Interviewer: The target is an Arf-GAP domain-containing protein from Fungi incertae sedis, possibly just one domain: MSERQSKSVQDRHERMLNEIVKQPGNEHCADCGSKNPRWASYSLGVFLCIRCAGIHRKMGTHISKVKSITMDQWTSEQIEVSSAK

The starting nanobody, numbered sequentially, is: QVQLVESGGGLVQPRGSLRLSCAASGFTSSILAVSWYRQAPGKEREMVSTILLRIRYTNYSDSVKGRFTISRDNAKNTVYLHMNSLKPEDTAVYYCNAYTETESPWGQGTQVTVSS

Folding the sequences together gives this model.
């Protein structure tokens, strides 16, 4: 009966991220200012457009760890870092 | 296009200090991040420090943490690497590298030599 809780948690986390990105200050890429970012650095707690997320990947994970809001699974800790901003 | 020029290298005694400069010109408002790398003879180029200009975040390799500080002067379009407590192992050519949306230019490098 509780096996669907982890999937339910992941669905809830995605919905939370979609709400966080709509908040003032999150509607533009933290680097370049492009509207409607769909990526984030979960290590830095900022939202990014796909192009700047790509730049973050080139810099390396010791600087920035990026995930897609819609294509990757997030932990509660990662969401908390992103929501604090 | 962005151009970078490093300066401030030289010969210094162990435990001494140096400040390297990375002066940017061209479309400098497009720069999102600047990294310092170094390359010692016979070794691969390695990251030393990075600054994210709009996010206001800095990072350092383990080998330089606590000894080096990266900073910026927006008025001069310049990023600095303040190097303290220098060791012979820090001897290398130091390069700055900028990241923009379209390019990742490198400077030509500045030599730092720490005498043994």
């Amino acid at each position: 009966m509780s096996e669907r809780q982890s999937k339910s948690v992941q669905d809830r986390h995605e919905r939370m991220l979609n709400e966080i990105v709509k908040q003032p200050g999150n509607e533009h890429c933290a680097d370049c200012g492009s509207k409607n970012p769909r990526w984030a650095s979960y290590s830095l707690g900022v939202f990014l457009c796909i192009r700047c997320a790509g730049i973050h990947r080139k810099m390396g994970t010791h600087i920035s760890k990026v995930k897609s809001i819609t294509m990757d699974q997030w932990t509660s800790e990662q969401i908390e870092v992103s929501s604090a901003k | 296009q962005v151009q970078l020029v490093e300066s401030g290298g030289g010969l210094v005694q162990p435990r001494g200090s140096l400040r390297l400069s990375c002066a940017a010109s061209g479309f400098t408002s497009s720069i999102l991040a600047v990294s310092w790398y170094r390359q010692a003879p016979g070794k691969e180029r390695e990251m030393v420090s990075t600054i994210l200009l709009r996010i206001r975040y800095t990072n350092y390799s383990d080998s330089v943490k606590g000894r080096f500080t990266i900073s910026r002067d927006n008025a001069k379009n310049t990023v600095y690497l303040h190097m303290n407590s220098l060791k012979p192992e820090d001897t290398a050519v130091y390069y700055c590298n900028a990241y923009t949306e379209t390019e990742s230019p490198w400077g030509q490098g500045t030599q730092v030599t720490v005498s043994s």

Designer: All structures and binding outcomes here are predictions, with no experiment behind them.

Interviewer: What happens with binder Ala33 to Leu and Tyr99 to Phe?

Designer: Predicted binding is much weaker, so the start remains our reference, the design to beat. Ala33 grazes target Met59, while Tyr99 rests against target Ile55 and Met59. The variant has no reliable pose, so crowding by leucine cannot be distinguished from loss of the tyrosine hydroxyl.

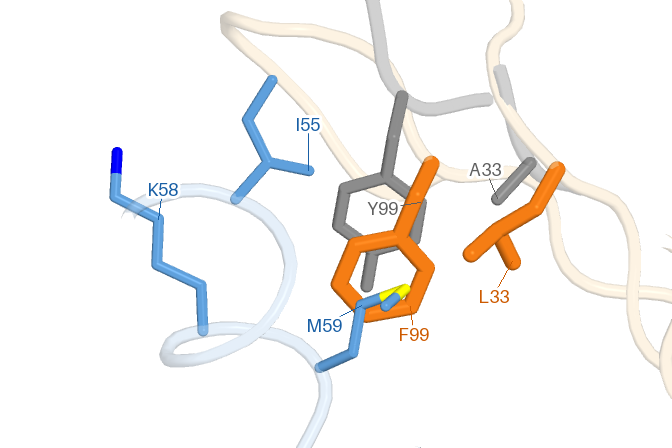
Ala33 to Leu and Tyr99 to Phe near target Ile55 and Met59, with old side chains gray, new ones orange and target residues blue. Throughout, dashed lines are the polar contacts of just the one model drawn; the description keeps to bonds found in a majority of the models.

Interviewer: And binder Ile55 to Gly, in CDR2?

Designer: That is expected to hurt badly. The isoleucine meets target Ala30, Asp31 and Val46, and without it no convincing pose emerges. Glycine probably both removes hydrophobic contact and loosens the loop.

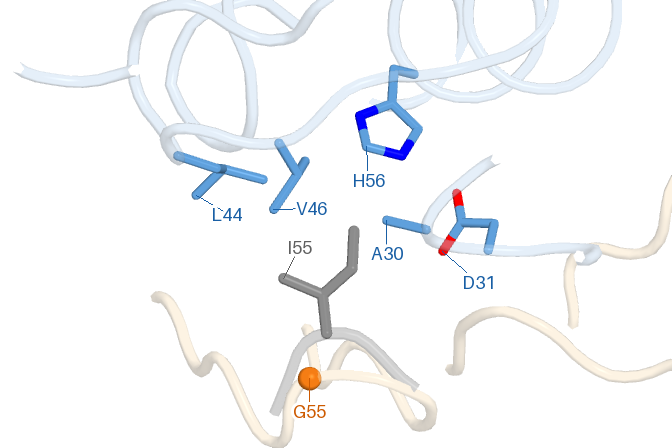
Ile55 to Gly, overlaid on the reference pose, near target Ala30, Asp31 and Val46.

Interviewer: What about binder Leu52 to Phe with Glu101 to Leu?

Designer: Predicted binding is stronger, and this becomes the reference. Phe52 keeps leucine's contacts with target Met59 and Ile63 and also reaches Leu44 and His56, suggesting that the ring fills this largely hydrophobic patch more fully. Position 101 trades a salt bridge with target Arg51 for nonpolar contact with it. Either edit could be responsible.

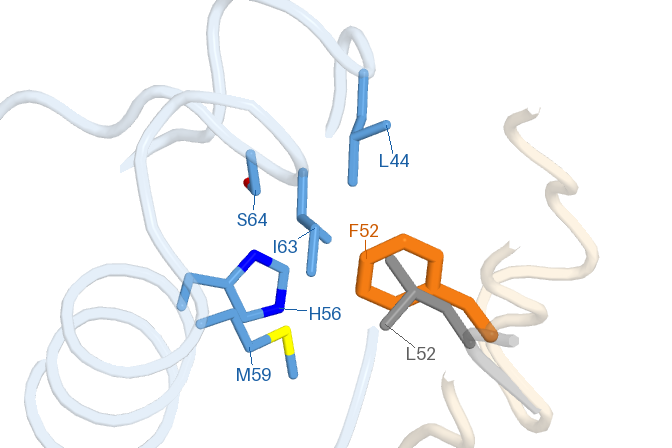
Leu52 to Phe among target Leu44, His56, Met59 and Ile63.

Interviewer: How does binder Leu32 to Arg fare, in CDR1?

Designer: Predicted binding is about the same, so leucine stays. The side chain shifts from target Asp31 to target Ile55, which binder Tyr99 stops touching. Despite the opposite charges, no salt bridge to Asp31 appears.

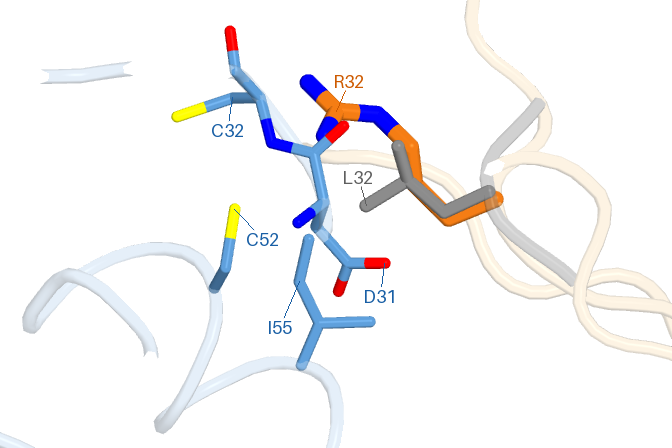
Leu32 to Arg near target Asp31 and Ile55.

Interviewer: And binder Phe52 to Val with Leu101 to Trp?

Designer: By the model, this variant is far less likely to bind, and it has no dependable pose. Valine may be too short to span target Leu44, His56, Met59 and Ile63, or tryptophan too bulky beside target Arg51.

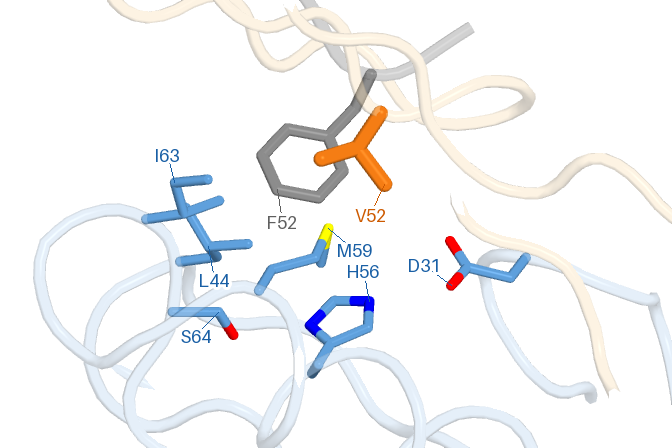
Phe52 to Val with target Leu44, His56, Met59 and Ile63.

Interviewer: What does binder Asn59 to Trp do?

Designer: It is expected to enhance affinity and joins the reference. A hydrogen bond to the backbone of target His62 gives way to ring contact with His62 and Ile63. The broad aromatic surface seems to suit this loop, even though binder Met47, Thr50 and Phe52 lose touch with target His62, Ile63 and Leu44, respectively. Binder Leu32 also picks up target Cys32.

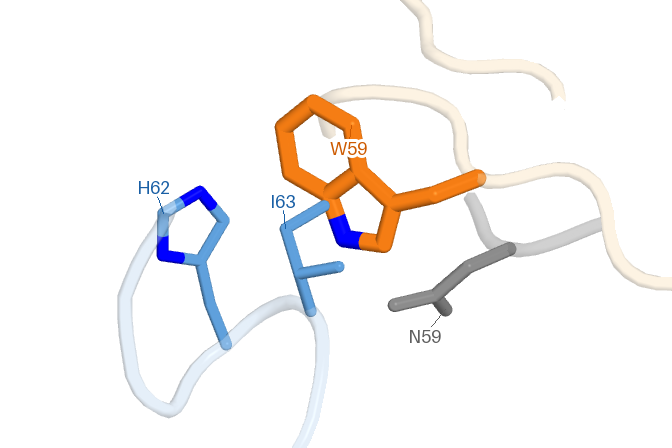
Asn59 to Trp beside target His62 and Ile63.

Interviewer: What about binder Ile55 to Lys and Thr100 to Ile?

Designer: The pair is computed to be unfavorable. Lys55 keeps target Ala30 and hydrogen-bonds to the Gly25 backbone, but gives up Asp31 and Val46. Position 100 loses its faint touch on target Ile55. Binder Arg54 gains contacts while Leu32 and Phe52 lose some. Together with the glycine result, this suggests binder position 55 prefers a hydrophobic side chain, though Ile100 may contribute.

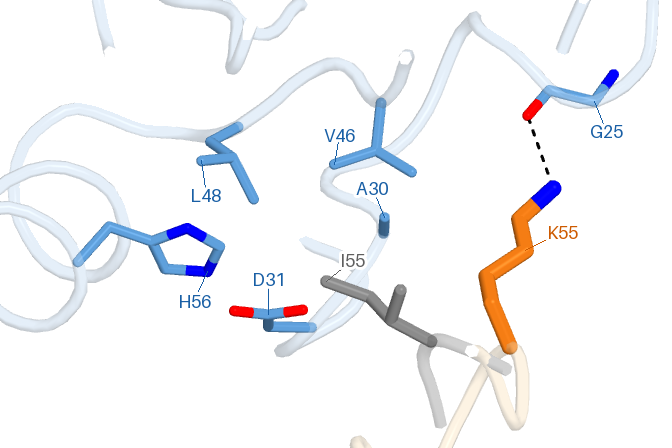
Ile55 to Lys near target Gly25, Ala30, Asp31 and Val46.

Interviewer: And binder Tyr99 to His with Ser104 to Asn, in CDR3?

Designer: Expected affinity hardly moves, and neither is kept. Histidine's ring lies against target Ile55 and Met59 as tyrosine's does, and position 104 loses only a marginal contact with target Lys58.

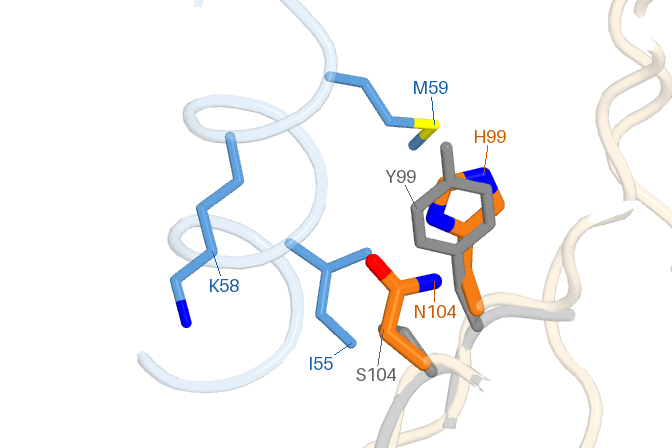
Tyr99 to His and Ser104 to Asn near target Ile55, Lys58 and Met59.

Interviewer: How about binder Arg54 to Pro with Ser104 to Gly?

Designer: They are expected to reduce affinity sharply, leaving no trustworthy pose. Arg54 only brushes target Ala30 and Asp31, and Ser104 target Lys58, so lost contacts explain little. Proline may distort the backbone between binder Phe52 and Ile55, but its effect is not isolated.

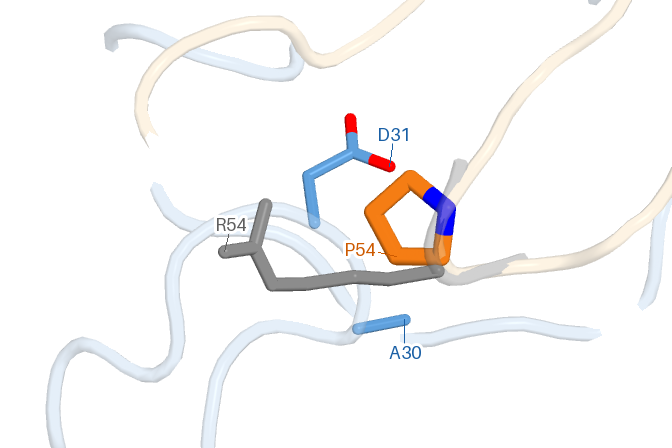
Arg54 to Pro beside target Ala30 and Asp31.

Interviewer: What comes of binder Trp59 to Asn with Tyr99 to Glu?

Designer: Predicted binding is weaker. Glu99 retains target Ile55 and Met59 and adds a salt bridge to Lys58, while Asn59 recovers its hydrogen bond to the target His62 backbone. Those polar gains may not repay the loss of tryptophan's surface against His62 and Ile63, and glutamate beside hydrophobic residues could carry its own cost.

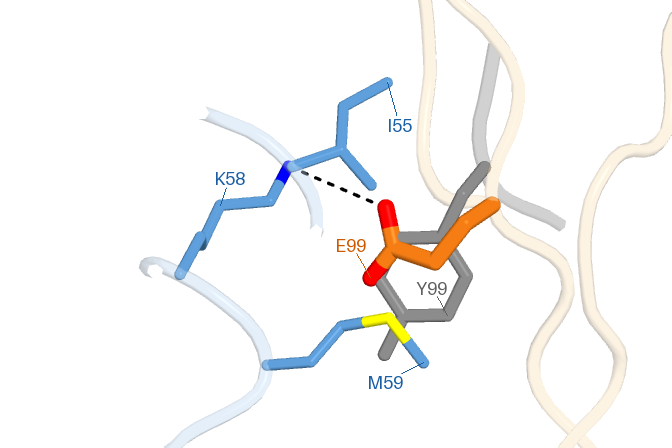
Tyr99 to Glu near target Ile55, Lys58 and Met59.

Interviewer: And binder Leu101 to Phe with Ser104 to Gly?

Designer: The computed effect is neutral, so the reference stands. Phe101 extends beyond target Arg51 to Cys52 and Ile55, but the added contact brings no evident benefit. Gly104 leaves target Lys58 and is tolerated here, which points toward proline as the trouble in the earlier pair.

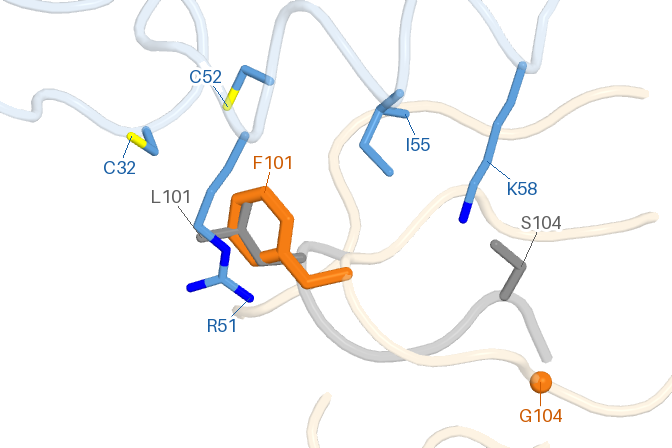
Leu101 to Phe and Ser104 to Gly near target Arg51, Cys52, Ile55 and Lys58.

Interviewer: What about binder Trp59 to Asn with Thr100 to Ser?

Designer: This variant is less likely to bind, by the model. Serine skims target Ile55 just as threonine does, while Asn59 again swaps contact with target His62 and Ile63 for a backbone hydrogen bond. Other contacts shift too, but both reversions support a preference for tryptophan.

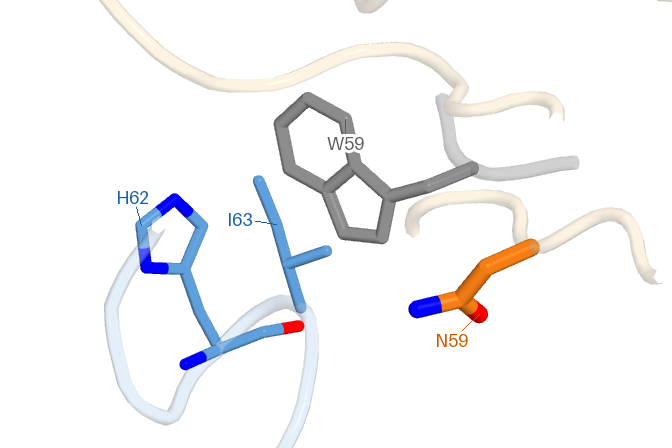
Trp59 to Asn beside target His62 and Ile63.

Interviewer: And binder Tyr99 to His alone?

Designer: Predicted binding is essentially unchanged, and tyrosine stays. Either ring sits against target Ile55 and Met59, so the tyrosine hydroxyl appears dispensable here.

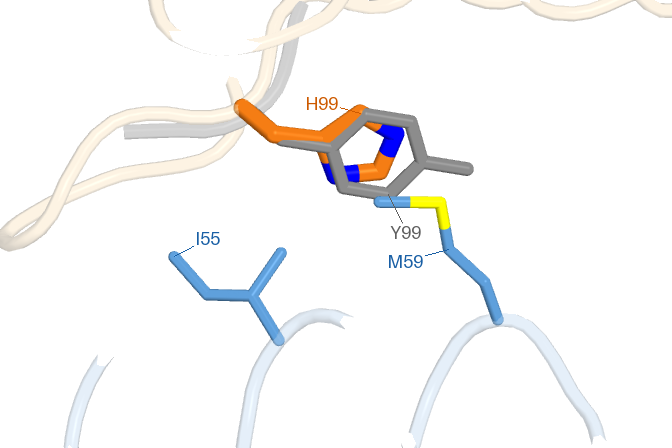
Tyr99 to His beside target Ile55 and Met59.

Interviewer: What about binder Tyr99 to His with Thr100 to Asp?

Designer: The pair is expected to help and becomes the reference. Since His99 alone is neutral, Asp100 makes the difference, at least alongside histidine. Its own contacts don't explain why, as it still only grazes target Ile55. The effect may be indirect: His99 keeps target Met59 but releases Ile55, binder Leu32 exchanges target Cys32 for Cys52 and Ile55, and binder Met47 regains target His62.

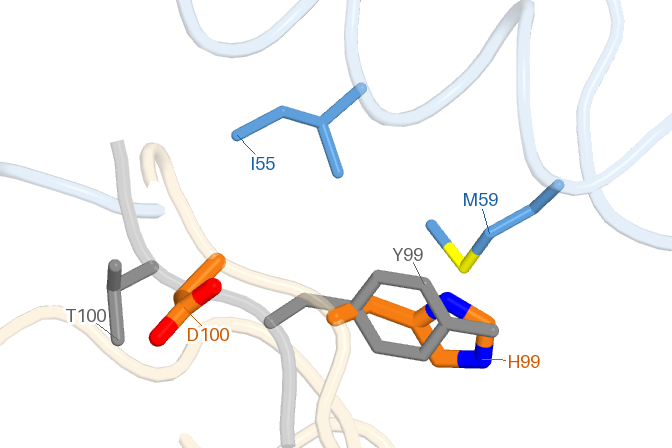
Tyr99 to His and Thr100 to Asp near target Ile55 and Met59.

Interviewer: How does binder Thr102 to Ser fare?

Designer: It is computed to be neutral and is not kept. Neither side chain makes lasting contact with the target, so the missing methyl group probably matters little.

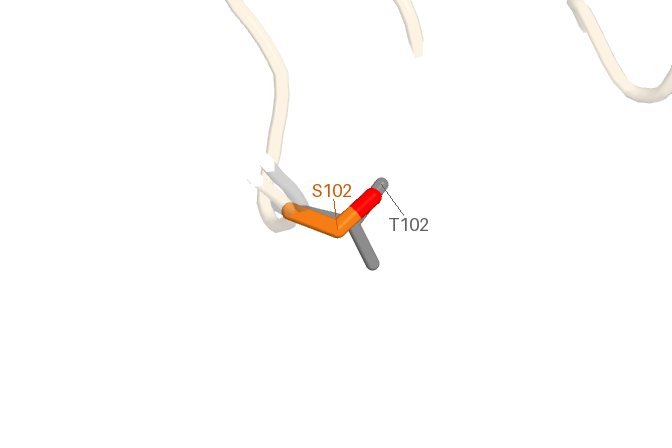
Thr102 to Ser, with no target residue close enough to draw.

Interviewer: And binder Ser104 to Asn?

Designer: Expected affinity stays level, and serine remains. In this reference, neither small polar residue engages the target consistently.

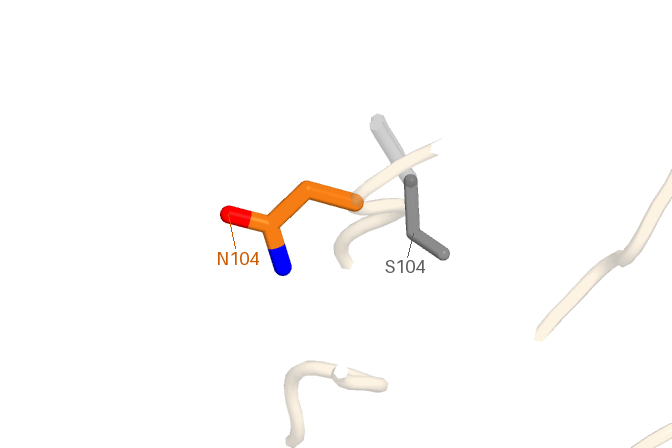
Ser104 to Asn, with no target residue within drawing range.

Interviewer: What about binder Tyr57 to Ala with Leu101 to Gly?

Designer: Predicted binding is about the same, and the reference holds. Tyr57's contact with target Leu44 fades to a light touch, and position 101 goes from meeting target Arg51 and Ile55 to scarcely reaching Ile55. Binder Met47 and Thr50 lose contacts too. The contacts don't explain this tolerance, but neither edited side chain seems essential.

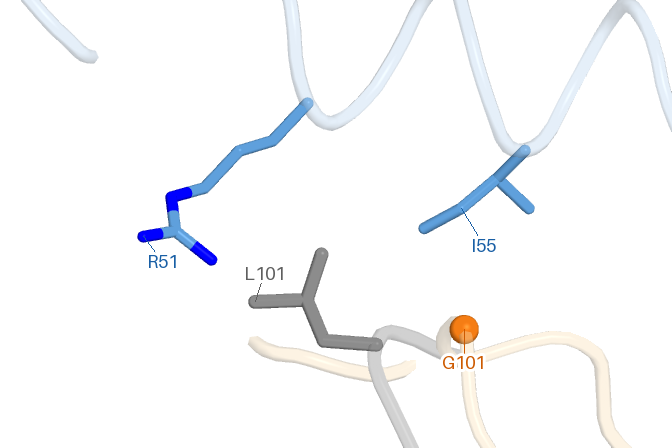
Leu101 to Gly near target Arg51 and Ile55.

Interviewer: And binder Leu32 to Val with His99 to Tyr?

Designer: The model finds this about as likely to bind, so neither is adopted. The shorter valine keeps target Asp31 and Ile55 but loses Cys52, while tyrosine touches target Lys58 as well as Met59. Asp100 may therefore not need histidine as its neighbor.

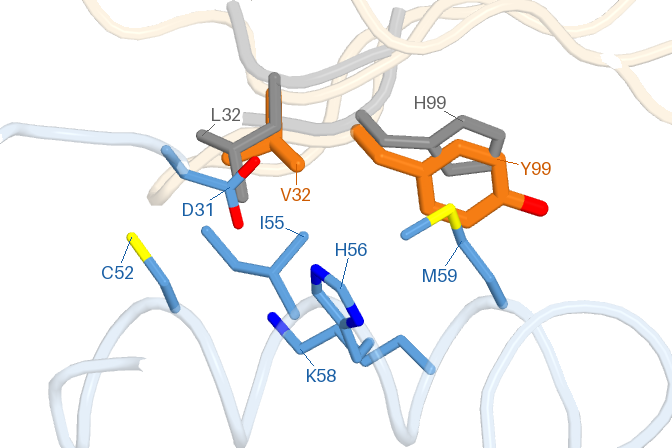
Leu32 to Val and His99 to Tyr near target Asp31, Cys52, Ile55, Lys58 and Met59.

Interviewer: What happens with binder Phe52 to Leu and Leu101 to Glu?

Designer: Predicted binding changes little, and the reference stays. Leu52 keeps target Met59 and Ile63 but loses Leu44 and His56, while Glu101 restores the salt bridge to target Arg51. This undoes a pair computed to be favorable earlier, so its benefit apparently depends on the surrounding residues.

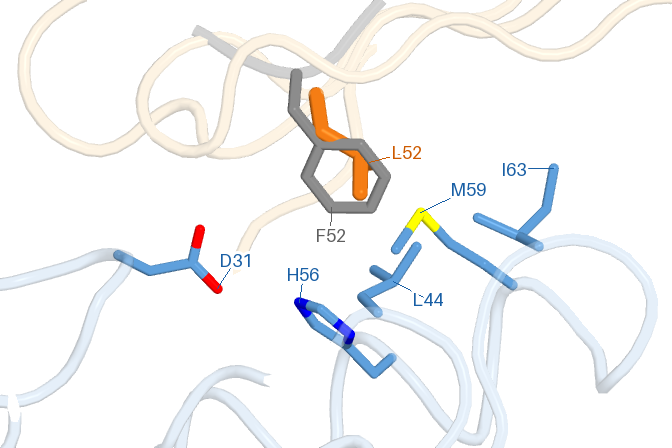
Phe52 to Leu among target Leu44, His56, Met59 and Ile63.

Interviewer: Which design comes out best overall?

Designer: The one carrying Leu52 to Phe, Asn59 to Trp, Tyr99 to His, Thr100 to Asp and Glu101 to Leu. Its predicted binding is much stronger than the start's, with moderate confidence in the interface. Its sequence is: QVQLVESGGGLVQPRGSLRLSCAASGFTSSILAVSWYRQAPGKEREMVSTIFLRIRYTWYSDSVKGRFTISRDNAKNTVYLHMNSLKPEDTAVYYCNAHDLTESPWGQGTQVTVSS

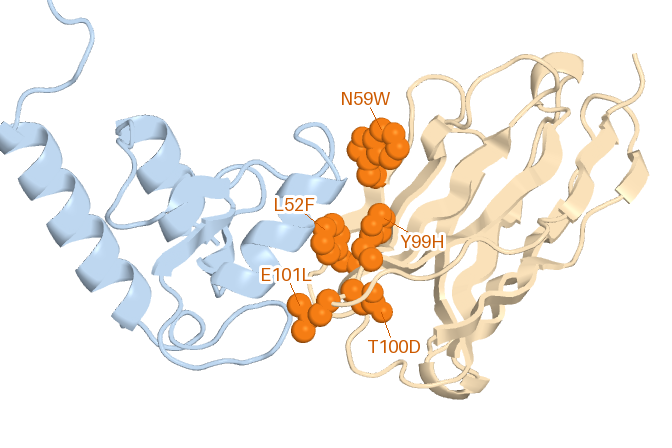
The whole final complex, with the target pale blue, the binder pale orange and side chains that differ from the start as orange spheres.

Interviewer: So what does this target want from a binder?

Designer: The predictions favor mostly nonpolar contact, led by CDR2. The clearest preferences are tryptophan at binder position 59, against target His62 and Ile63, and isoleucine at binder position 55, against target Ala30, Asp31 and Val46. Binder position 52 takes phenylalanine or leucine over target Met59 and Ile63.

Along the target helix, they accept leucine or valine at binder position 32 and histidine or tyrosine at 99, and favor aspartate at 100, perhaps indirectly. Binder positions 57, 101, 102 and 104 look tolerant, and variants that add salt bridges show no predicted gain.

They argue against glycine at binder position 55 and a return to asparagine at 59. Lysine at 55, proline at 54, valine at 52, tryptophan at 101, leucine at 33 and phenylalanine at 99 also deserve caution, though each appears only alongside another edit.